# Side-chain swaps in a nanobody against a DUF4935 protein

The target is a DUF4935 domain-containing protein from Methanomicrobia, possibly one domain of a longer chain. Its site is mostly helical, with a short stretch of loop, and mixes aromatic and aliphatic side chains with charges of both signs.

Target sequence: MLIAETNWLESIALAQDSAAAYLLDLADSKKIEIAVPEYSIYEADGSLNRKLIKRAEKIDDALSLLGQIAQTTHYADLCEKGREILKELKKLTLDDRTEIKRVLDEIKSMVRIIPYTSDASTRAEIMFESSSPPFKVGDCRIYASILAFLELIKEEYDSIIFYTADKEDFDHSKIHEDLRNLGVEFMFDSGTCVERVER

Starting nanobody (VHH) sequence: EVQLVESGGGVVQPGGSLRLSCAASGFRLLPYGFSWVRQAPGKGPEWVSSIFASESGTLYADSVKGRFTISRDNSKNTLYLQMNSLRPEDTALYYCARDAGGRGRPSYDYSSQGTLVTVSS

The predicted pose of the binder on its target:
Amino acid sequence: MLIAETNWLESIALAQDSAAAYLLDLADSKKIEIAVPEYSIYEADGSLNRKLIKRAEKIDDALSLLGQIAQTTHYADLCEKGREILKELKKLTLDDRTEIKRVLDEIKSMVRIIPYTSDASTRAEIMFESSSPPFKVGDCRIYASILAFLELIKEEYDSIIFYTADKEDFDHSKIHEDLRNLGVEFMFDSGTCVERVER
Amino acid sequence: EVQLVESGGGVVQPGGSLRLSCAASGFRLLPYGFSWVRQAPGKGPEWVSSIFASESGTLYADSVKGRFTISRDNSKNTLYLQMNSLRPEDTALYYCARDAGGRGRPSYDYSSQGTLVTVSS
Repeated sequence: MLIAETNWLESIALAQDSAAAYLLDLADSKKIEIAVPEYSIYEADGSLNRKLIKRAEKIDDALSLLGQIAQTTHYADLCEKGREILKELKKLTLDDRTEIKRVLDEIKSMVRIIPYTSDASTRAEIMFESSSPPFKVGDCRIYASILAFLELIKEEYDSIIFYTADKEDFDHSKIHEDLRNLGVEFMFDSGTCVERVER
Repeated sequence: EVQLVESGGGVVQPGGSLRLSCAASGFRLLPYGFSWVRQAPGKGPEWVSSIFASESGTLYADSVKGRFTISRDNSKNTLYLQMNSLRPEDTALYYCARDAGGRGRPSYDYSSQGTLVTVSS
């Protein structure tokens, strides 16, 4: 069993990590089981959409600059070509928001969902308010969901791995101790995960 | 000015339905996450449901899963909570709140005043 969170989902949706995509292919072919927190899907939906909106805004800034240059310069023809290219890129950027929904729904059909329950929500607020790792409220919601899930499946799997690319937020001694006590391997690199699951 | 104004509360019989609305002003719903929270008399706040950008980014508390549906209409800048198969234990003050955004912030940065939902025979 591999447990992955928001960063894995984002890397697949943005096509930025071939090892992360290969792990999904292994899950789709039933060679491994991957579980994902429901909160991570919620978070990835928001984060990916925010990135595209910010990119479109930056394209608008560039369009405005080209419009200003074209008013006062013999570069008008080149600025017009540049504006045409940027308008097309903006349209493609905004169209990709529909693809985010499709990709996330597809991933949901290939993985086991770790529910975000009222109990997980309460545990996360306590964890956040008591300044416990992983400290940030979003990470606490993810981690609390994972801990509650691990309590339910404790003898269902021979091997359990928690993978996160978010080393800065999750690489804390308390979390390492918790996972060690639960017999869960803790990994920060998708390539390492591929090597481990193929072994 | 950032505001969230809810409506649609009232009295309904067990098994009935209500639809709550939460209209946002002073900001656009995208790119924010939003939650419905309820507070029963004499109890603390209880998280009910959340939505981010799309239906792929929805969450439900166990007690409402399958009965409640959260949605958003970005053109109307409005959130909705469709509540079906209502039970007496759903009686509470319901309010909508904007998630503070991302990790490391308080859970909510803006909230509405609340609308009372009473489920009784």

All structures and binding outcomes here are computational estimates, and none has been measured. Numbering runs sequentially along each chain, not by an antibody scheme. Every swap is made in the binder, and each trial is compared with the reference, the best design so far.

## Trial 1: Phe52→Leu

Phe52 rests against target Tyr42 and Gly46. The leucine variant is predicted to lose affinity, and the starting design remains the reference. No reliable bound arrangement emerges, but leucine probably cannot replace the broad face that a ring offers Tyr42.

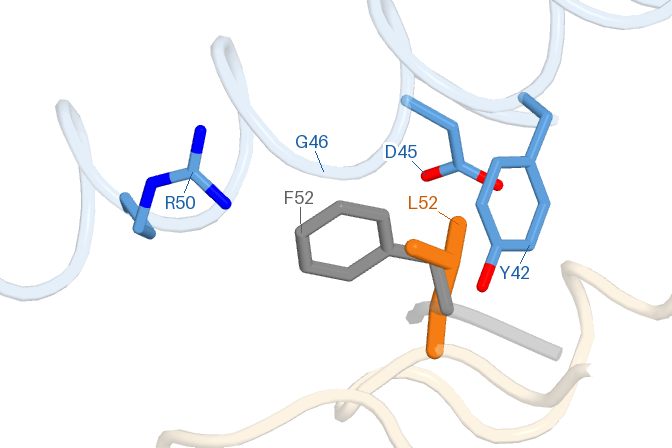
Phe52→Leu, with the old side chain gray, the new one orange, and target Tyr42, Asp45, Gly46 and Arg50 blue. These views use one predicted model apiece and draw its polar contacts as dashes; a bond that most other predictions lack is treated as absent in the text.

## Trial 2: Gly33→Glu + Ser56→Pro

Gly33 grazes target Tyr42, and Ser56 grazes target Lys101. Should both swaps be made, recognition is expected to deteriorate, so neither is kept. The variant cannot be placed with confidence. Glutamate may crowd Tyr42, or proline may distort its own loop.

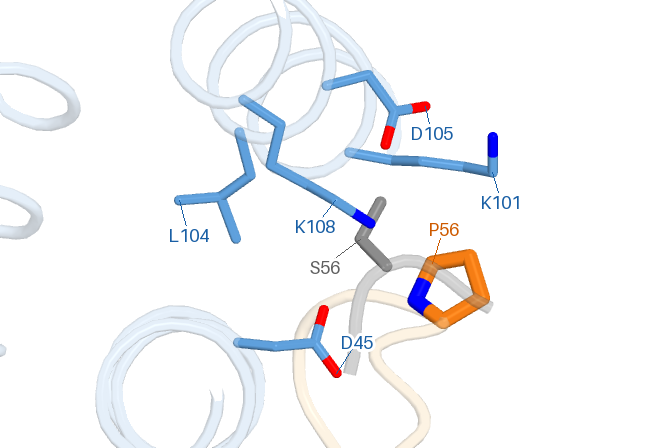
Ser56→Pro laid onto the reference pose, near target Asp45, Lys101 and Asp105.

## Trial 3: Pro31→Ile + Ser107→Glu

Pro31 lies against target Arg50 and makes a backbone hydrogen bond to it, while Ser107 brushes target Val137 and Arg141. Predicted binding gets neither stronger nor weaker, and the reference stands. Ile31 keeps the Arg50 contacts and adds target Ile53, but Glu107 sits near the like charge of target Glu125. A gain and a penalty may cancel, or both may be negligible.

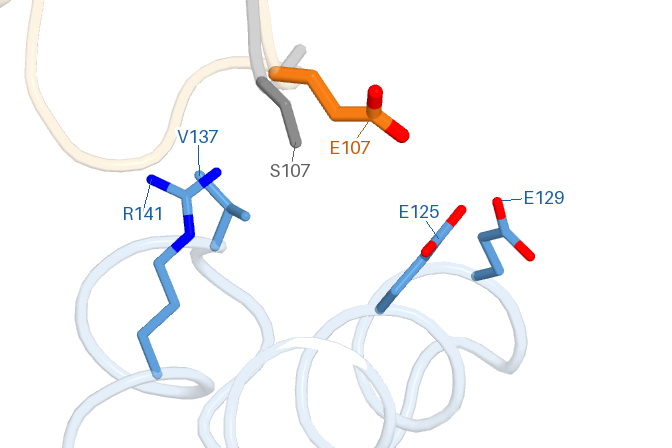
Ser107→Glu beside target Glu125, Glu129, Val137 and Arg141.

## Trial 4: Ser54→Arg

Ser54 holds target Asp45 through backbone and side-chain hydrogen bonds. The arginine variant loses much of its predicted affinity and is dropped. It has no dependable pose. A short hydroxyl presumably fits this carboxylate where a long side chain cannot, even with a complementary charge.

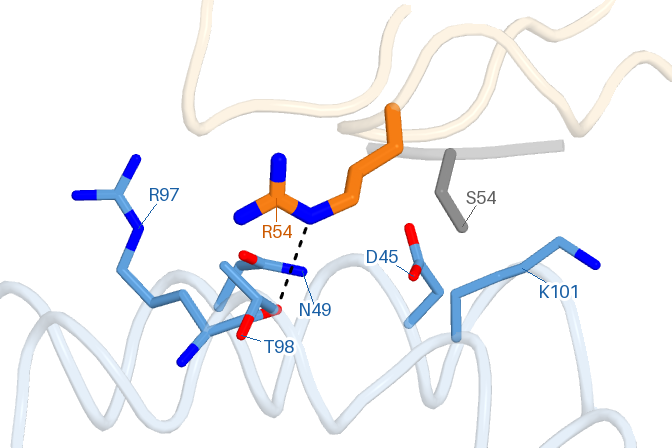
Ser54→Arg near target Asp45, Asn49, Arg97 and Lys101.

## Trial 5: Phe52→Ile

Isoleucine replaces the ring lying on target Tyr42 and Gly46. With this swap, recognition is expected to deteriorate sharply, so Phe52 stays. The binding geometry is unresolved. Isoleucine branches next to the backbone, which may add an awkward shape to the loss of the ring.

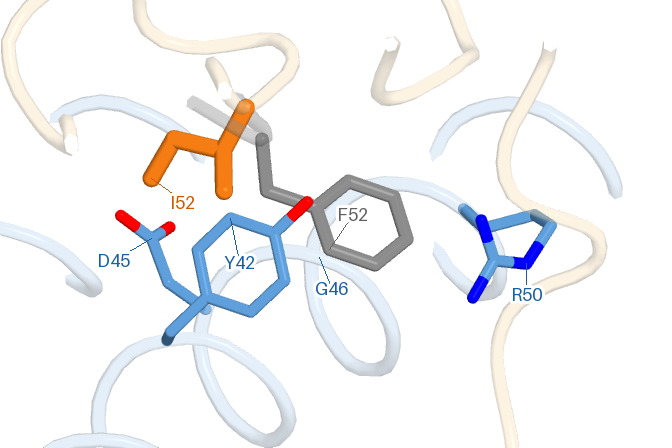
Phe52→Ile with target Tyr42, Asp45, Gly46 and Arg50.

## Trial 6: Gly57→Pro

Gly57 has only a glancing contact with target Tyr42. The predicted effect of proline is weaker binding, and glycine is retained. No convincing complex is found. Glycine allows backbone angles that proline forbids, so the cost may lie in loop shape.

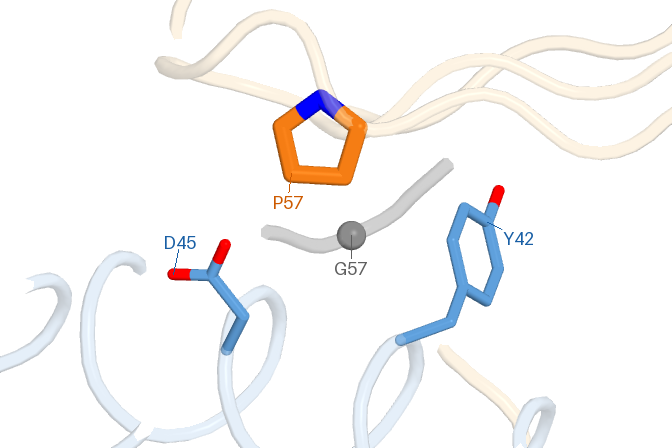
Gly57→Pro beside target Tyr42 and Asp45.

## Trial 7: Leu30→Thr

Leu30 leans on target Ile53. The threonine variant is predicted to gain affinity and becomes the reference. Thr30 only skims target Arg97, and binder Arg103 loses its packing with target Lys136. These contacts do not explain the gain, though a smaller, polar residue may suit the edge of the interface.

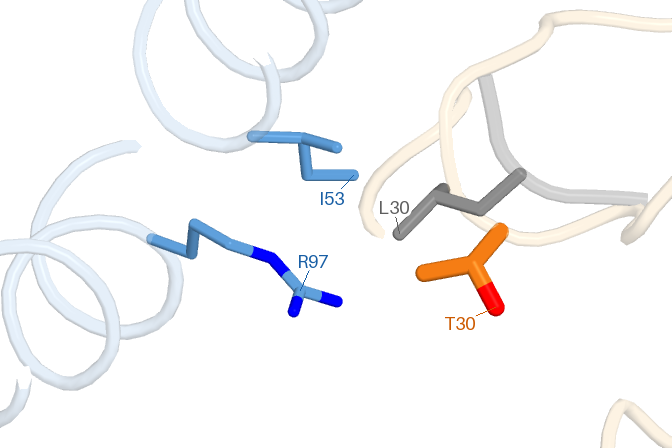
Leu30→Thr with target Ile53 and Arg97.

## Trial 8: Ser50→Thr

Ser50 sits against target Tyr42. Should it become threonine, modelled recognition deteriorates, so serine stays. Thr50 makes no lasting contact, and the binder shifts. Its Trp47, Phe52 and Leu59 gain packing with target Ser118, Tyr39 and Tyr116, respectively. However, binder Tyr32 leaves target Arg50, and binder Pro31 and Phe34 lose their backbone hydrogen bonds to target Arg50 and Tyr42. One extra methyl group seems enough to unseat a close fit.

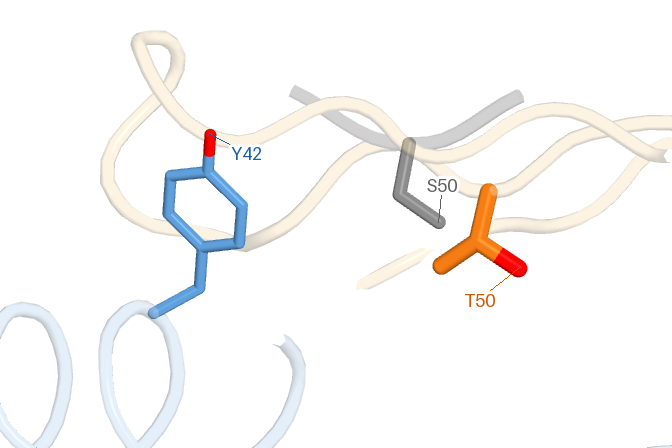
Ser50→Thr next to target Tyr42.

## Trial 9: Ser54→Arg + Arg103→Tyr

Ser54 hydrogen-bonds to target Asp45. Arg103 forms salt bridges with target Glu5, Asp139 and Asp166 and a hydrogen bond with target Asn7. The computed effect of the pair is far weaker binding, and both are discarded. There is no trustworthy pose. Ser54→Arg was very costly alone and could account for this, leaving the effect of tyrosine unknown.

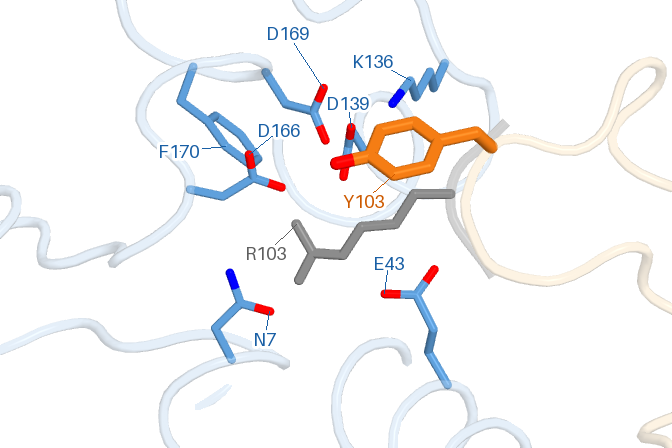
Arg103→Tyr laid onto the reference pose, near target Asn7, Asp139 and Asp166.

## Trial 10: Phe52→Thr + Ser107→Glu

In the current reference, Phe52 covers target Ile41, Tyr42 and Asp45. Ser107 hydrogen-bonds to target Glu125 and Arg141 and touches target Val137. The double variant suffers a large predicted loss of affinity and is set aside. Its placement is uncertain. Earlier trials make the missing ring a likely cause, though glutamate may also repel Glu125.

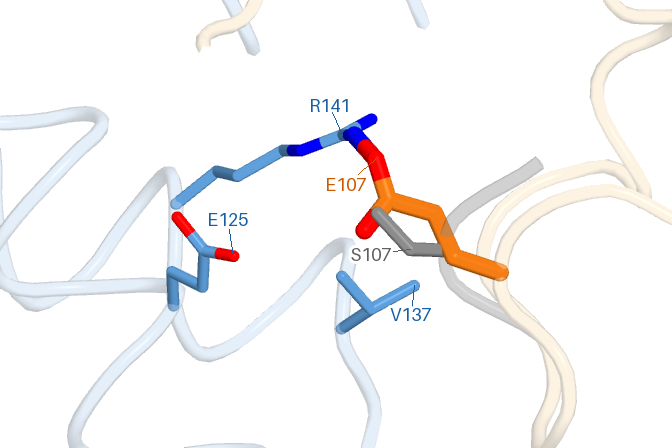
Ser107→Glu with target Glu125, Val137 and Arg141.

## Trial 11: Leu59→Met + Gly101→Asn

Leu59 contacts target Glu38 and Tyr42, while Gly101 just reaches target Arg50. With both swaps, recognition is expected to improve, and the pair joins Thr30 in the reference. Met59 keeps leucine's partners and adds target Tyr116. Asn101 lightly brushes target Glu43 and the stretch from Lys136 to Asp139. Flexible methionine may fit better against the tyrosines, but neither swap is tested alone.

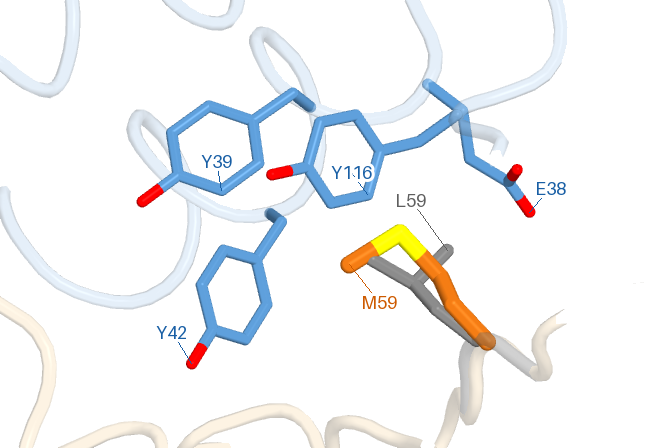
Leu59→Met among target Glu38, Tyr39, Tyr42 and Tyr116.

## Trial 12: Asp99→Glu

Asp99 touches target Tyr42 and hydrogen-bonds to it. The predicted effect of lengthening it is much weaker binding, so aspartate remains. Glu99 keeps those contacts, adding a hydrogen bond to target Tyr39 and a salt bridge with target Arg141. The contacts do not account for the loss; perhaps the longer chain is strained in this space.

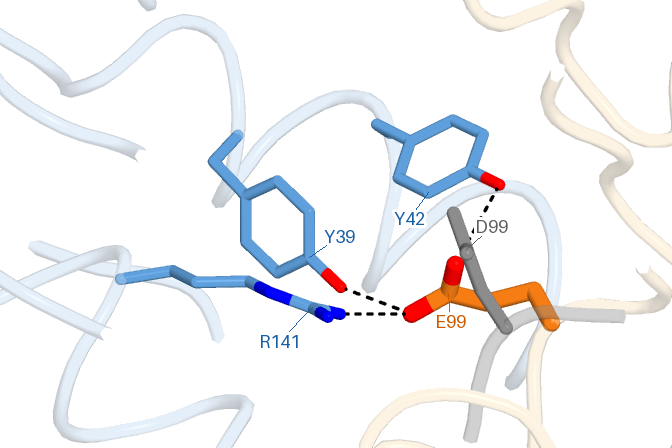
Asp99→Glu with target Tyr39, Tyr42 and Arg141.

## Trial 13: Gly33→Tyr + Met59→Tyr

Gly33 lies just within reach of target Tyr42, and Met59 spans target Glu38, Tyr42 and Tyr116. This variant is predicted to lose a great deal of affinity and is not kept. It finds no well-defined pose. Either new ring could overcrowd the space around Tyr42.

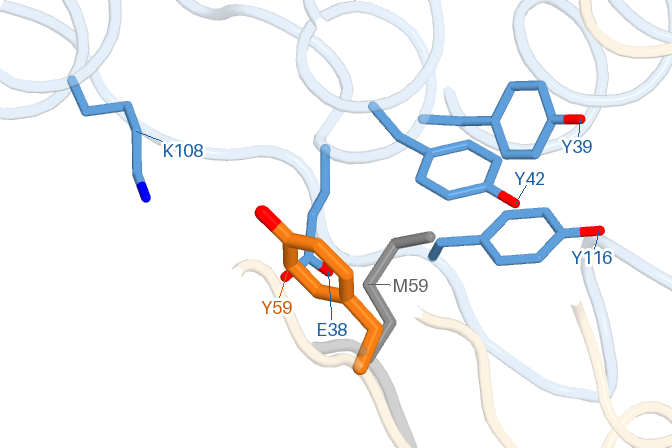
Met59→Tyr laid onto the reference pose, near target Glu38, Tyr42 and Tyr116.

## Trial 14: Met59→His + Arg103→Ile

Met59 lies across target Glu38, Tyr42 and Tyr116, while Arg103 now rests on target Phe135 and Lys136. Should both be swapped, recognition is expected to deteriorate severely, so the reference holds. No reliable contacts can be read. The stiffer, more polar histidine may suit the tyrosine patch poorly, but isoleucine could also contribute.

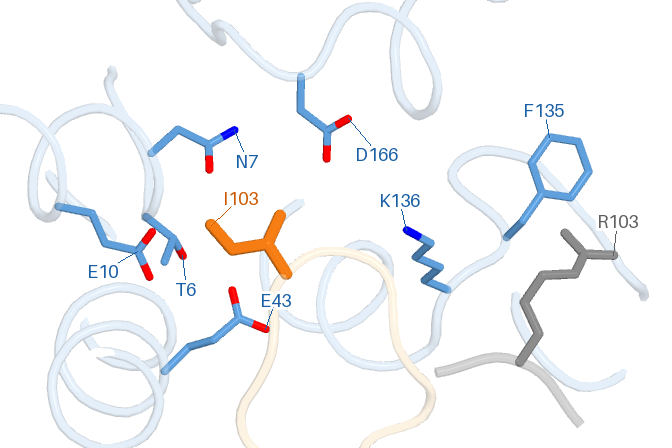
Arg103→Ile laid onto the reference pose, near target Glu43, Phe135 and Lys136.

## Trial 15: Arg103→Asp + Pro106→Gly

Arg103 leans on target Phe135 and Lys136, and Pro106 grazes target Phe128. The predicted effect is stronger binding, and both swaps enter the reference. Asp103 has no persistent partner, and Gly106 only skims target Phe128 and Val137, so direct contacts explain little. The pair may let this loop settle more comfortably.

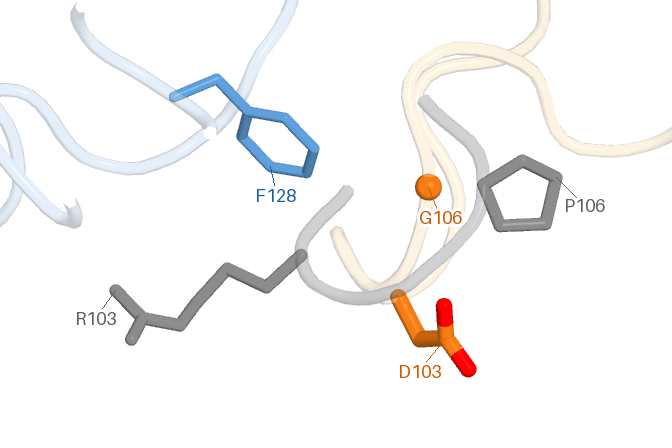
Arg103→Asp + Pro106→Gly, with the old binder laid onto the new pose and target Phe128 drawn.

## Trial 16: Phe52→Arg

Phe52 sits over target Ile41, Tyr42 and Asp45. The arginine variant is computed to lose affinity heavily, leaving the reference unchanged. No credible pose results. The target's nearby acids apparently cannot make a flexible cation a substitute for the ring.

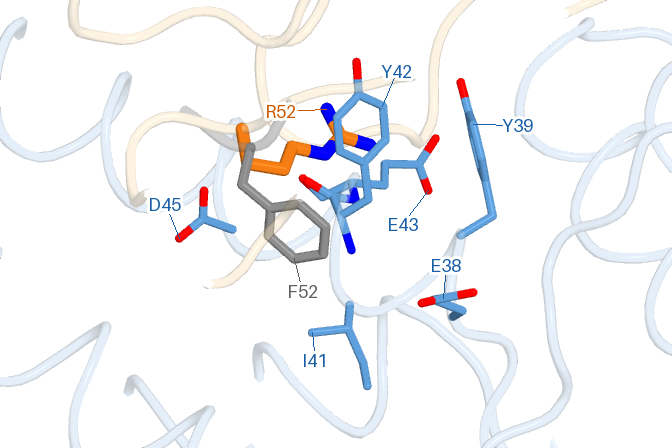
Phe52→Arg laid onto the reference pose, near target Glu38, Ile41, Tyr42 and Asp45.

## The resulting design

The best design carries Leu30→Thr + Leu59→Met + Gly101→Asn + Arg103→Asp + Pro106→Gly. It is predicted to bind far better than the start, with a confidently modelled interface.

Final sequence: EVQLVESGGGVVQPGGSLRLSCAASGFRLTPYGFSWVRQAPGKGPEWVSSIFASESGTMYADSVKGRFTISRDNSKNTLYLQMNSLRPEDTALYYCARDANGDGRGSYDYSSQGTLVTVSS

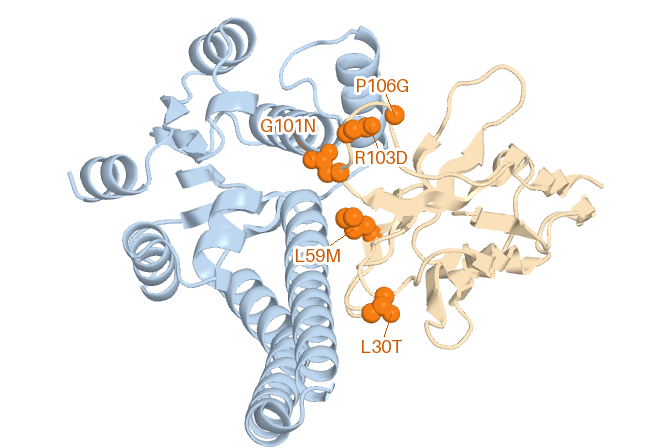
The whole final complex, with the target pale blue, the binder pale orange and side chains that differ from the start as orange spheres.

## What this target wants from a binder

The predictions favor a close fit around target Tyr42. On the binder, that means an aromatic ring at 52, a small serine at 50 and a short aspartate at 99, supported by a backbone hydrogen bond from Phe34. Flexible Met59, favored together with Asn101, extends this patch to target Tyr116, where binder Trp47 also rests.

Hydrogen bonds flank this core: binder Ala53 and Ser54 meet target Asp45, binder Pro31 meets target Arg50, and binder Ser107 meets target Glu125 and Arg141. At the binder's margins, the predictions favor Thr30 and the pairing of Asp103 with Gly106, although these make little direct contact.

They disfavor aliphatic or positively charged replacements for Phe52, arginine at 54, proline at 57, and even one extra carbon at 50 or 99. Larger residues at 33 and rings at 59 are suspect, though tested only in pairs. Added contacts alone do not ensure stronger predicted binding; near target Tyr42, size and shape appear to matter more.